# Mutating a nanobody against the flagellar protein FliS

The target is the flagellar protein FliS from Thermoleophilia.

Target sequence: MHADPRPHVVETARPDELVLLLFGGAVRFGREAVMAFEAGDRDRGLARIARVRAILHELDDKLDRKAGTIGRHLGAIYDYLLRRLDPDSVTAEGTREVISDIETLAETWSVLVERRDAELAEA

Starting nanobody, numbered sequentially along its chain: QVQLQESGGGLVQPGGSLRLSCAASGDISSFLFSGWYRQSPGKQRELVATIDLNNHKMHVYSVKGRFTISRENAKNAWYLQMNSLKPEDTGVYYCHAILSIDDDSWGQGTQVTVSS

Predicted structure:
């Protein structure tokens, strides 16, 4: 009989930790978009915006709207952010505002994870 | 269980102003999100504005610059100041709070009607 010697090592990021990684990626691509827009390279800026938008769509696709209202609320926020990043009208200033919103979401998500972990530890 | 109660709705002419209040039955300082949704006849309930535990405010595009969400933790309340109201702002406005993944609360709703 062979027991898995590394069950916790095989475990990579939990789903809620993956959300934080995705927020981080969106912020980094957003900053790259701002730099490109300010350098006058709109094509490169839009390519980075497309990466931010892809991350927001992935986050939206991972929502479990059946599990609770947090999923519906986050979905509404992601829809709002996607509208702000419309390729036809997006600007460096609008992208900075979206970056700030995502950074705040990441902080709030961290609190949510900490509270759930604390609740499980008290059980 | 946190209870939420809206007030401040009513009938107003286009261009007018209203201030909605949401009173909570308990401490709101730890709420992850405190917000406002609205539902127009025949439409789905939609987010209008939300404020997180760090006081970061998000307003949907259609109300940005006209509506302002705010929160007073000492009074266990948050507000929606609505200026430059348009007929399309007509609907039932609900306050909403998210306390954790599995814990949220809704108010009963207050009617806002914007008509000539």
């Amino acid at each position: 009989m062979h027991a898995d010697p590394r069950p916790h090592v095989v475990e990579t990021a939990r789903p809620d930790e993956l959300v934080l990684l995705l927020f981080g990626g969106a912020v980094r691509f957003g900053r790259e978009a701002v730099m490109a827009f300010e350098a006058g390279d709109r094509d490169r800026g839009l390519a980075r915006i497309a990466r931010v938008r892809a991350i927001l769509h992935e986050l939206d696709d991972k929502l479990d709207r059946k599990a609770g209202t947090i999923g519906r609320h986050l979905g509404a926020i992601y829809d709002y952010l996607l509208r702000r990043l419309d390729p036809d009208s997006v600007t460096a200033e609008g992208t900075r505002e979206v970056i700030s919103d995502i950074e705040t979401l990441a902080e709030t998500w961290s609190v949510l994870v900490e509270r759930r972990d604390a609740e499980l530890a008290e059980a | 269980q946190v209870q939420l109660q809206e007030s401040g709705g009513g009938l107003v002419q286009p261009g007018g102003s209203l201030r909605l209040s949401c009173a909570a039955s308990g401490d709101i300082s730890s709420f992850l999100f405190s917000g406002w949704y609205r539902q127009s006849p025949g439409k789905q309930r939609e987010l209008v504005a939300t404020i997180d535990l760090n006081n970061h405010k998000m307003h949907v595009y259609s109300v940005k610059g006209r509506f302002t969400i705010s929160r007073e933790n000492a009074k266990n309340a948050w507000y929606l100041q609505m200026n430059s109201l348009k007929p399309e702002d007509t609907g039932v406005y609900y306050c909403h709070a998210i306390l954790s993944i599995d814990d949220d609360s809704w108010g009963q709703g207050t009617q806002v009607t914007v008509s000539s």

All structures and effects on binding described here are computed, not measured.

## M58L

The first candidate carries M58L in the nanobody's CDR2 and is expected to reduce affinity. Methionine lies against FliS I77 and D101. Leucine keeps I77 but trades D101 for Y80, and binder H56 loses touch with FliS S100. Both side chains are hydrophobic, so the difference may be one of shape. The starting nanobody remains the template, the best design so far, on which each candidate is built and against which it is judged.

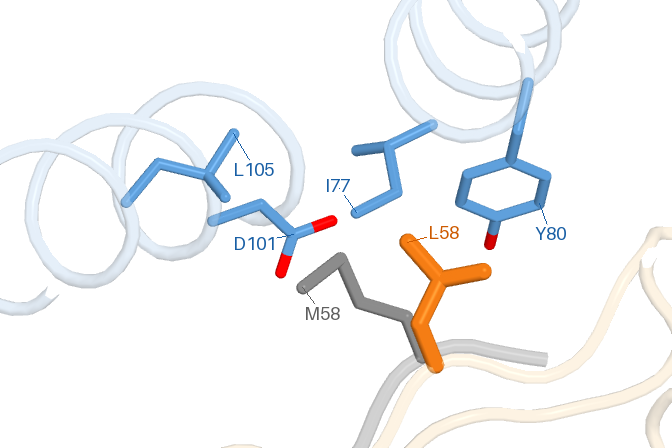
M58L beside FliS I77, Y80 and D101, with the old side chain in gray, the new one in orange and target residues in blue. The close-ups each come from a single predicted structure, whose polar contacts are dashed; the text counts only contacts that most of the models share.

## T50G and D52L

Together, the CDR2 mutations T50G and D52L are expected to reduce affinity. In the template, T50 rests against FliS H73 and hydrogen-bonds to it, while D52 bonds to FliS T108. The candidate cannot be placed reliably on the target, so its contacts offer no explanation. Neither mutation is kept.

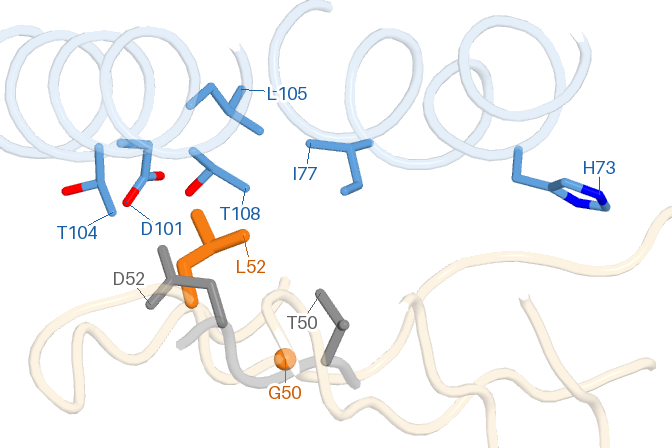
T50G and D52L, with FliS H73, I77, T104 and T108.

## H96Y and L99R

Pairing H96Y with L99R in CDR3 is expected to enhance affinity. H96 only grazes FliS T69 and H73, whereas tyrosine packs against H73 and hydrogen-bonds to it. Position 99 bonds to FliS R115 through its backbone with either side chain.

Nearby, binder T50 gives up its hydrogen bond to FliS H73, binder L47 comes against that histidine, and binder I98 and W106 meet FliS T69. The gain cannot be assigned to either mutation from this comparison, and both enter the template.

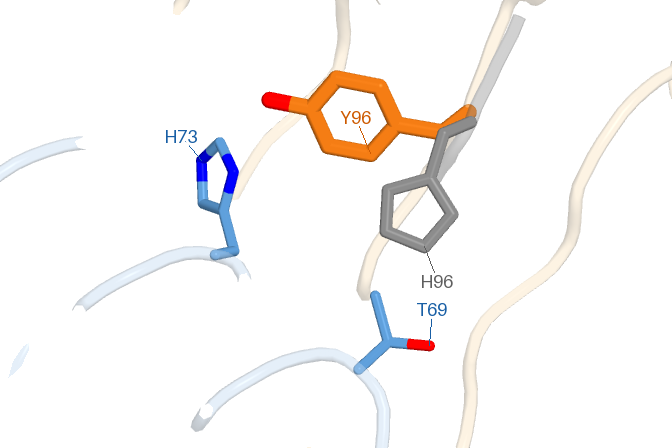
H96Y beside FliS T69 and H73.

## H56T

H56T, in CDR2, is expected to reduce affinity sharply. Histidine spans FliS S100 and T104 and hydrogen-bonds to D101 on the same helix, while the shorter threonine touches and bonds to T104 alone. Binder T50 regains its bond to FliS H73, but the backbone bond from binder H59 to FliS Y80 and the salt bridge from binder K64 to FliS E97 disappear. Histidine's reach may help seat this whole edge of the interface, and H56 stays.

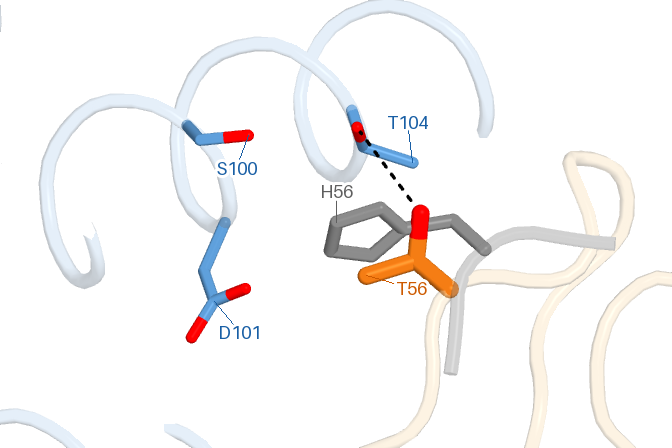
H56T with FliS S100, D101 and T104.

## D104S

Reduced affinity is expected from D104S in CDR3. Aspartate and serine both touch FliS T69 and hydrogen-bond to it, so the contacts do not explain the difference. One possibility is that a charged carboxylate accepts the bond better than a neutral hydroxyl. The template keeps D104.

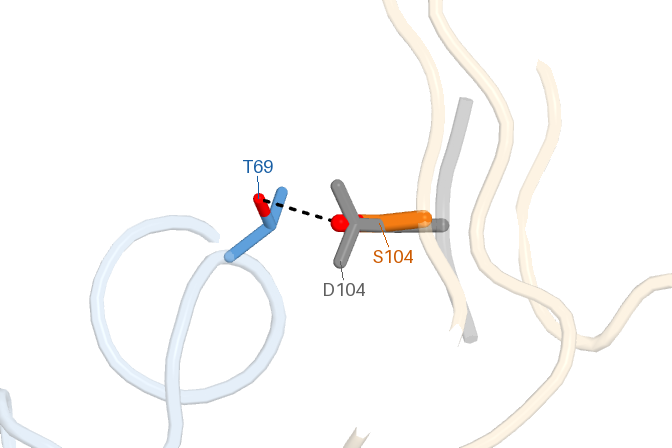
D104S next to FliS T69.

## D104L

At the same position, D104L is expected to reduce affinity greatly. Leucine's side chain cannot form hydrogen bonds, and it leaves FliS T69 for G68. Binder I98 and W106 also lose T69, and binder N54 loses its bond to FliS E107. The larger penalty than with serine suggests that T69 needs a polar partner. The candidate is set aside.

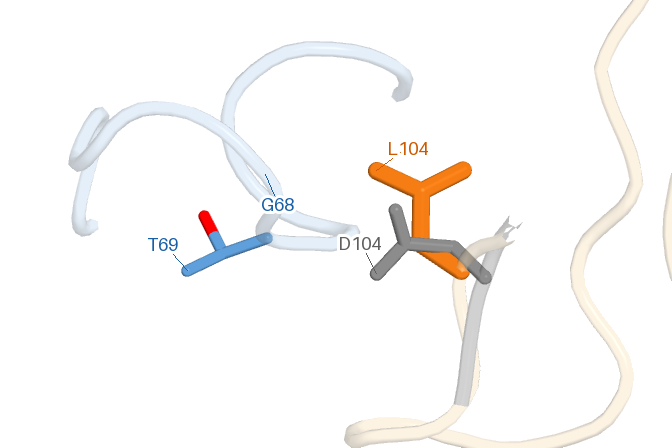
D104L with FliS G68 and T69.

## L32R and N54F

A candidate with L32R in CDR1 and N54F in CDR2 is expected to have much lower affinity. Arginine covers the same FliS residues as leucine (T108, V111, L112 and R115) but brings a positive charge close to that of R115. Phenylalanine replaces the hydrogen bond to FliS E107 with packing against E107 and V111.

Among other shifts, binder S30 loses its backbone bond to FliS R115, and binder F33 loses FliS I77. Charge repulsion and missing hydrogen bonds could both contribute, but their effects cannot be separated. The template is unchanged.

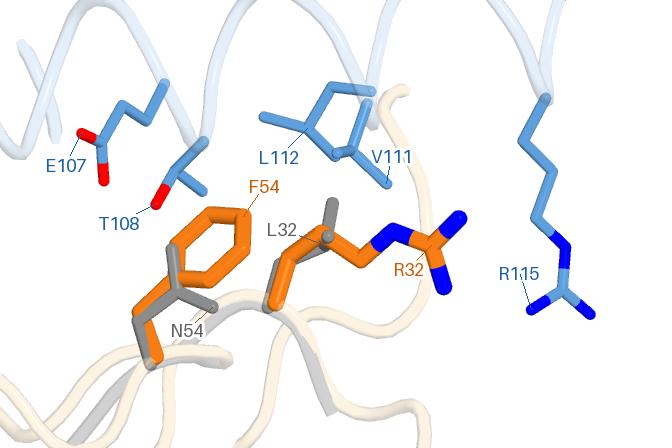
L32R and N54F among FliS E107, T108, V111, L112 and R115.

## H59Y and S100H

Combining H59Y in CDR2 with S100H in CDR3 is expected to reduce affinity substantially. The backbone of H59 bonds to FliS Y80, which tyrosine merely brushes. At binder position 100, histidine preserves serine's hydrogen bond to FliS E119 and adds contact with R115. Meanwhile, binder L47 and I98 part from FliS H73 and T69, respectively. The losses appear to outweigh the new contact, though either mutation could be responsible. Both are dropped.

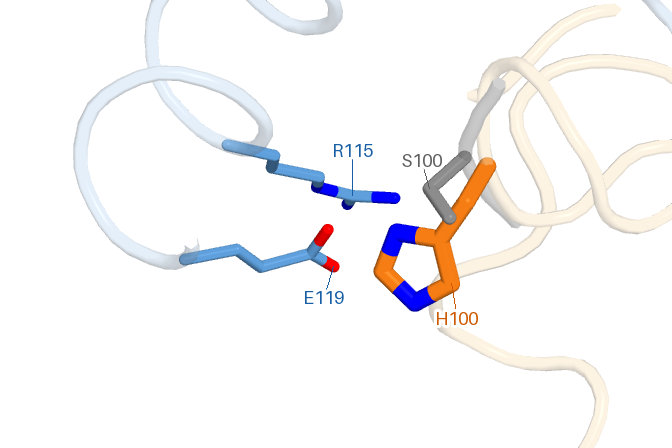
The binder's S100H beside FliS R115 and E119.

## S30G and K57T

Little change in affinity is expected from S30G in CDR1 with K57T in CDR2. Position 30 bonds to FliS R115 through its backbone, which glycine also does. Neither lysine nor threonine at position 57 makes lasting contact with the target. The template retains S30 and K57.

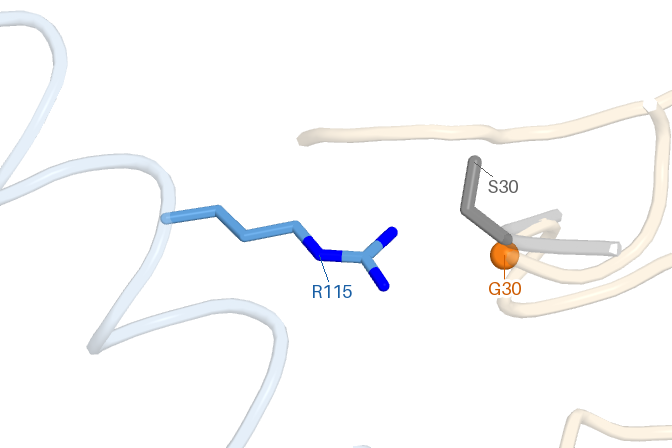
S30G next to FliS R115.

## I101F

The CDR3 mutation I101F is expected to enhance affinity. In the template, isoleucine touches FliS L112 and R116. Phenylalanine keeps these and also reaches FliS I70, W109 and V113. Its larger ring probably fills a mostly hydrophobic recess between helices, burying nonpolar surface that isoleucine leaves open. F101 joins the template.

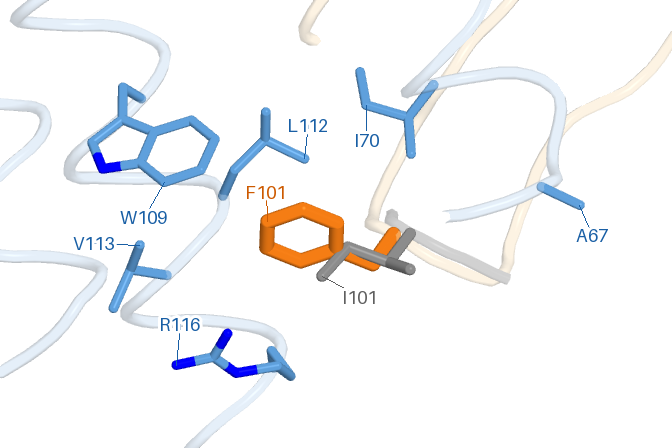
I101F among FliS I70, W109, L112, V113 and R116.

## D104R

With D104R, a large reduction in affinity is expected. Arginine still lies against FliS T69 but lacks aspartate's hydrogen bond. Binder D52 gains a bond to FliS T108, while binder L32, H56 and F101 lose FliS R115, S100 and V113, respectively. Both replacements that break the T69 bond carry large penalties, suggesting that a short hydrogen-bond acceptor suits this site. D104 is retained.

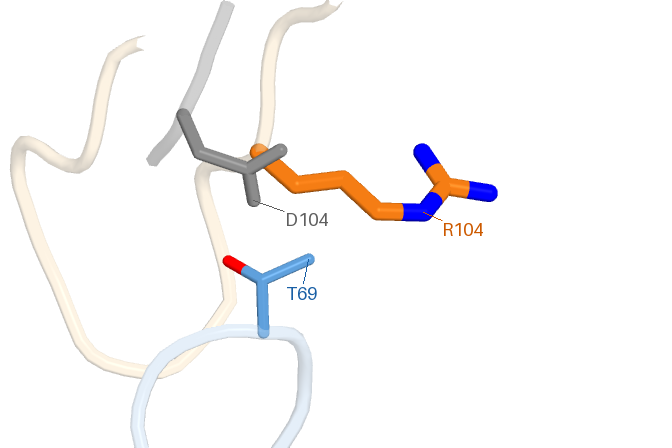
D104R beside FliS T69.

## F101L

F101L is expected to reduce affinity. Leucine holds on to FliS I70 and L112 but falls short of W109, V113 and R116, and binder L32 loses contact with FliS R115. As with isoleucine, hydrophobicity seems insufficient without the size and reach of the ring. Phenylalanine stays.

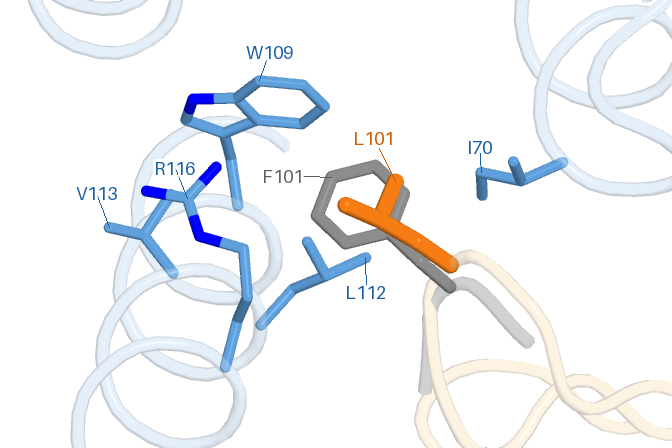
F101L with FliS I70, W109, L112, V113 and R116.

## D52A

Enhanced affinity is expected from D52A in CDR2. In the current template, aspartate hydrogen-bonds to FliS T104, whereas alanine only skims T104 and T108, so added contact cannot explain the gain. Stripping water from a carboxylate near a helix bearing the acidic FliS D101 and E107 may cost more than the bond repays. D52L also removed the charge, but with a bulkier side chain and alongside T50G. A52 is carried forward.

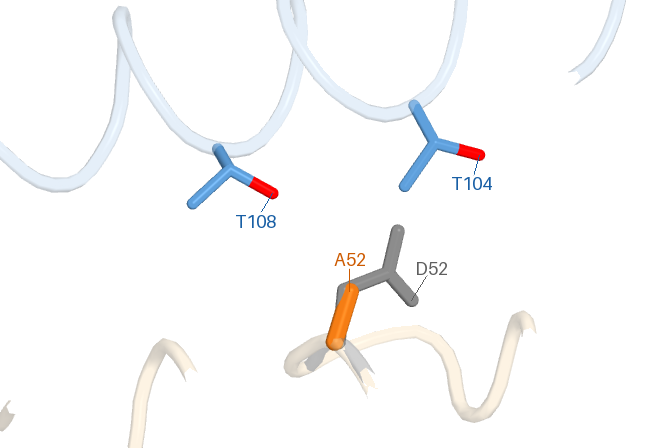
D52A beside FliS T104 and T108.

## L32A and M58I

L32A with M58I is expected to leave affinity about the same. Alanine retains FliS L112 but gives up T108, V111 and R115. Isoleucine keeps methionine's contacts with FliS I77 and D101 and adds Y80. In addition, binder L53 meets FliS E107 and T108, and binder H56 bonds to FliS T104. The mutations could be individually neutral or could cancel each other. Neither is adopted.

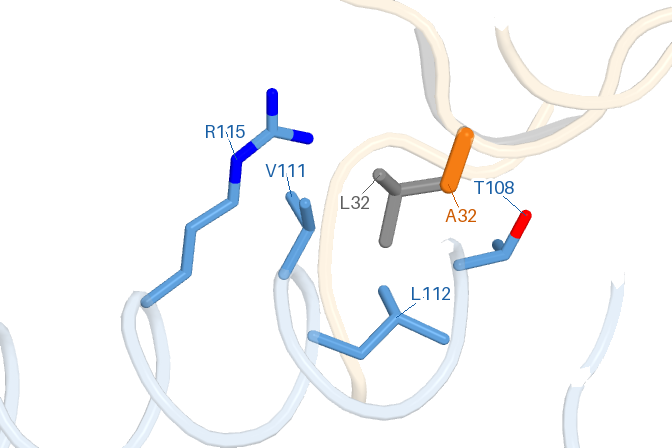
L32A with FliS T108, V111, L112 and R115.

## M58I

On its own, M58I is expected to have little effect on affinity. Isoleucine again adds FliS Y80 while keeping I77 and D101. Leucine, on an earlier template, also reached Y80 but lost D101, so holding the original contacts may matter more than gaining the new one. The template keeps methionine.

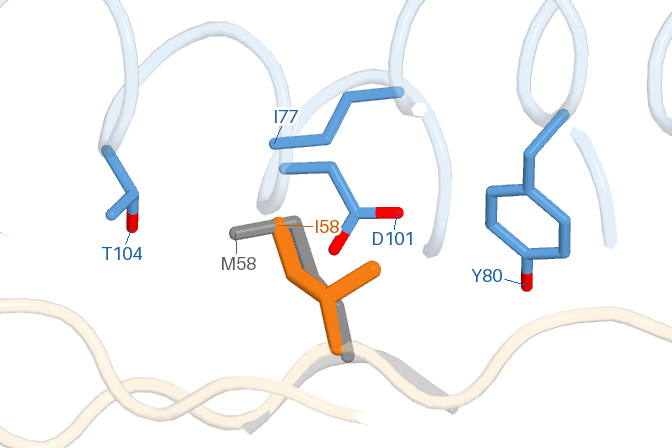
M58I among FliS I77, Y80, D101 and T104.

## L32A

Affinity is expected to stay about level with L32A alone. Contacts with FliS T108, V111 and R115 again vanish, leaving L112, so leucine's broad footprint apparently contributes little. The earlier pair thus looks like two neutral mutations. L32 remains in the template.

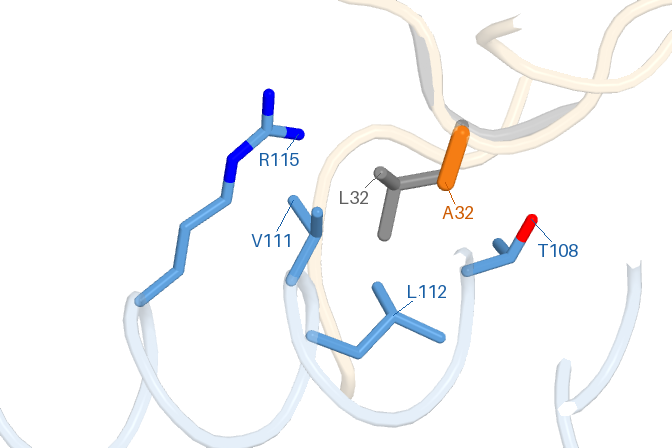
L32A beside FliS T108, V111, L112 and R115.

## T50F and Y96N

The candidate carrying T50F and Y96N is expected to reduce affinity. Phenylalanine keeps threonine's contact with FliS H73 and extends to I77, which binder F33 loses. Asparagine gives up tyrosine's packing and hydrogen bond with FliS H73 and scarcely reaches T69. Binder L53 also shifts from FliS V111 to E107 and T108. The new ring may crowd binder F33, but neither mutation is isolated here. Both are discarded.

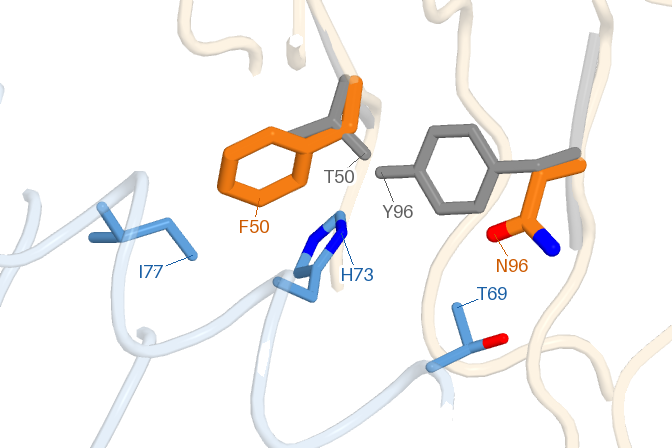
T50F and Y96N with FliS T69, H73 and I77.

## Y96H

The reversion Y96H is expected to leave affinity essentially unchanged. Histidine makes only glancing contact with FliS H73, but binder T50 recovers its hydrogen bond to that residue, perhaps making up for the one tyrosine supplied. This hints that L99R contributed to the earlier paired gain, although the template has since changed and the unaltered backbone bond at position 99 offers no explanation. Y96 stays.

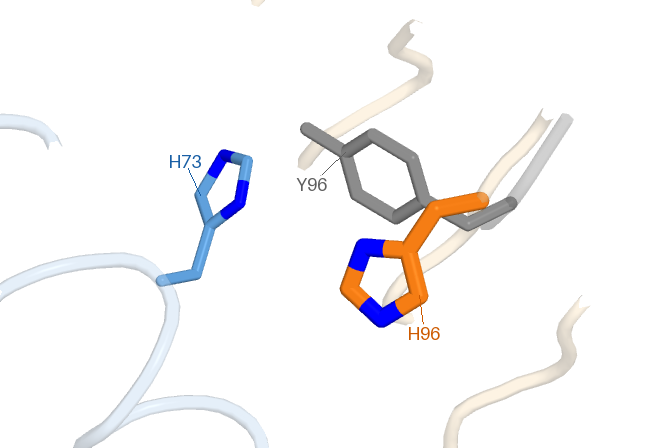
Y96H next to FliS H73.

## The design with D52A, H96Y, L99R and I101F

The best design overall carries D52A, H96Y, L99R and I101F, which together are expected to enhance affinity greatly over the starting nanobody. Its interface is predicted with confidence.

Final sequence: QVQLQESGGGLVQPGGSLRLSCAASGDISSFLFSGWYRQSPGKQRELVATIALNNHKMHVYSVKGRFTISRENAKNAWYLQMNSLKPEDTGVYYCYAIRSFDDDSWGQGTQVTVSS

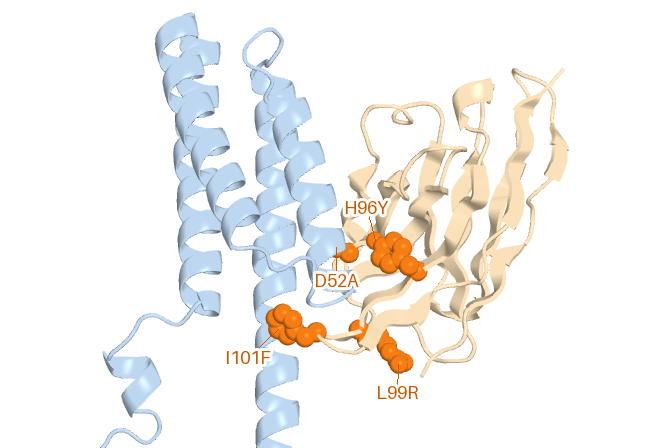
The final complex, with FliS in pale blue, the nanobody in pale orange and the side chains that differ from the start as orange spheres.

## What FliS wants from a binder

The predictions favor a large aromatic side chain at binder position 101, set against FliS I70, W109, L112, V113 and R116. They also favor specific polar partners: aspartate at binder position 104 for FliS T69, and histidine at 56 for FliS D101. At binder position 52, small, uncharged alanine is preferred to aspartate. Methionine or isoleucine suits position 58, and tyrosine or histidine serves at 96 when arginine occupies 99.

In the modelled complex, binder F33 lies on the hydrophobic surface around FliS I70, I77 and L105, binder Y37 bonds to FliS H73, and binder K64 pairs with FliS E97, though none of these was varied. Backbone bonds link binder positions 30 and 99 to FliS R115, and position 59 to FliS Y80. Binder positions 30 and 32 tolerate smaller residues.

The predictions disfavor leucine at binder position 58 or 101, threonine at 56, and serine or especially leucine or arginine at 104. On the weaker evidence of paired mutations, they also argue against a positive charge at 32 near FliS R115, bulky residues at 50 or 52, and changes that break the hydrogen bonds to FliS Y80 or E107.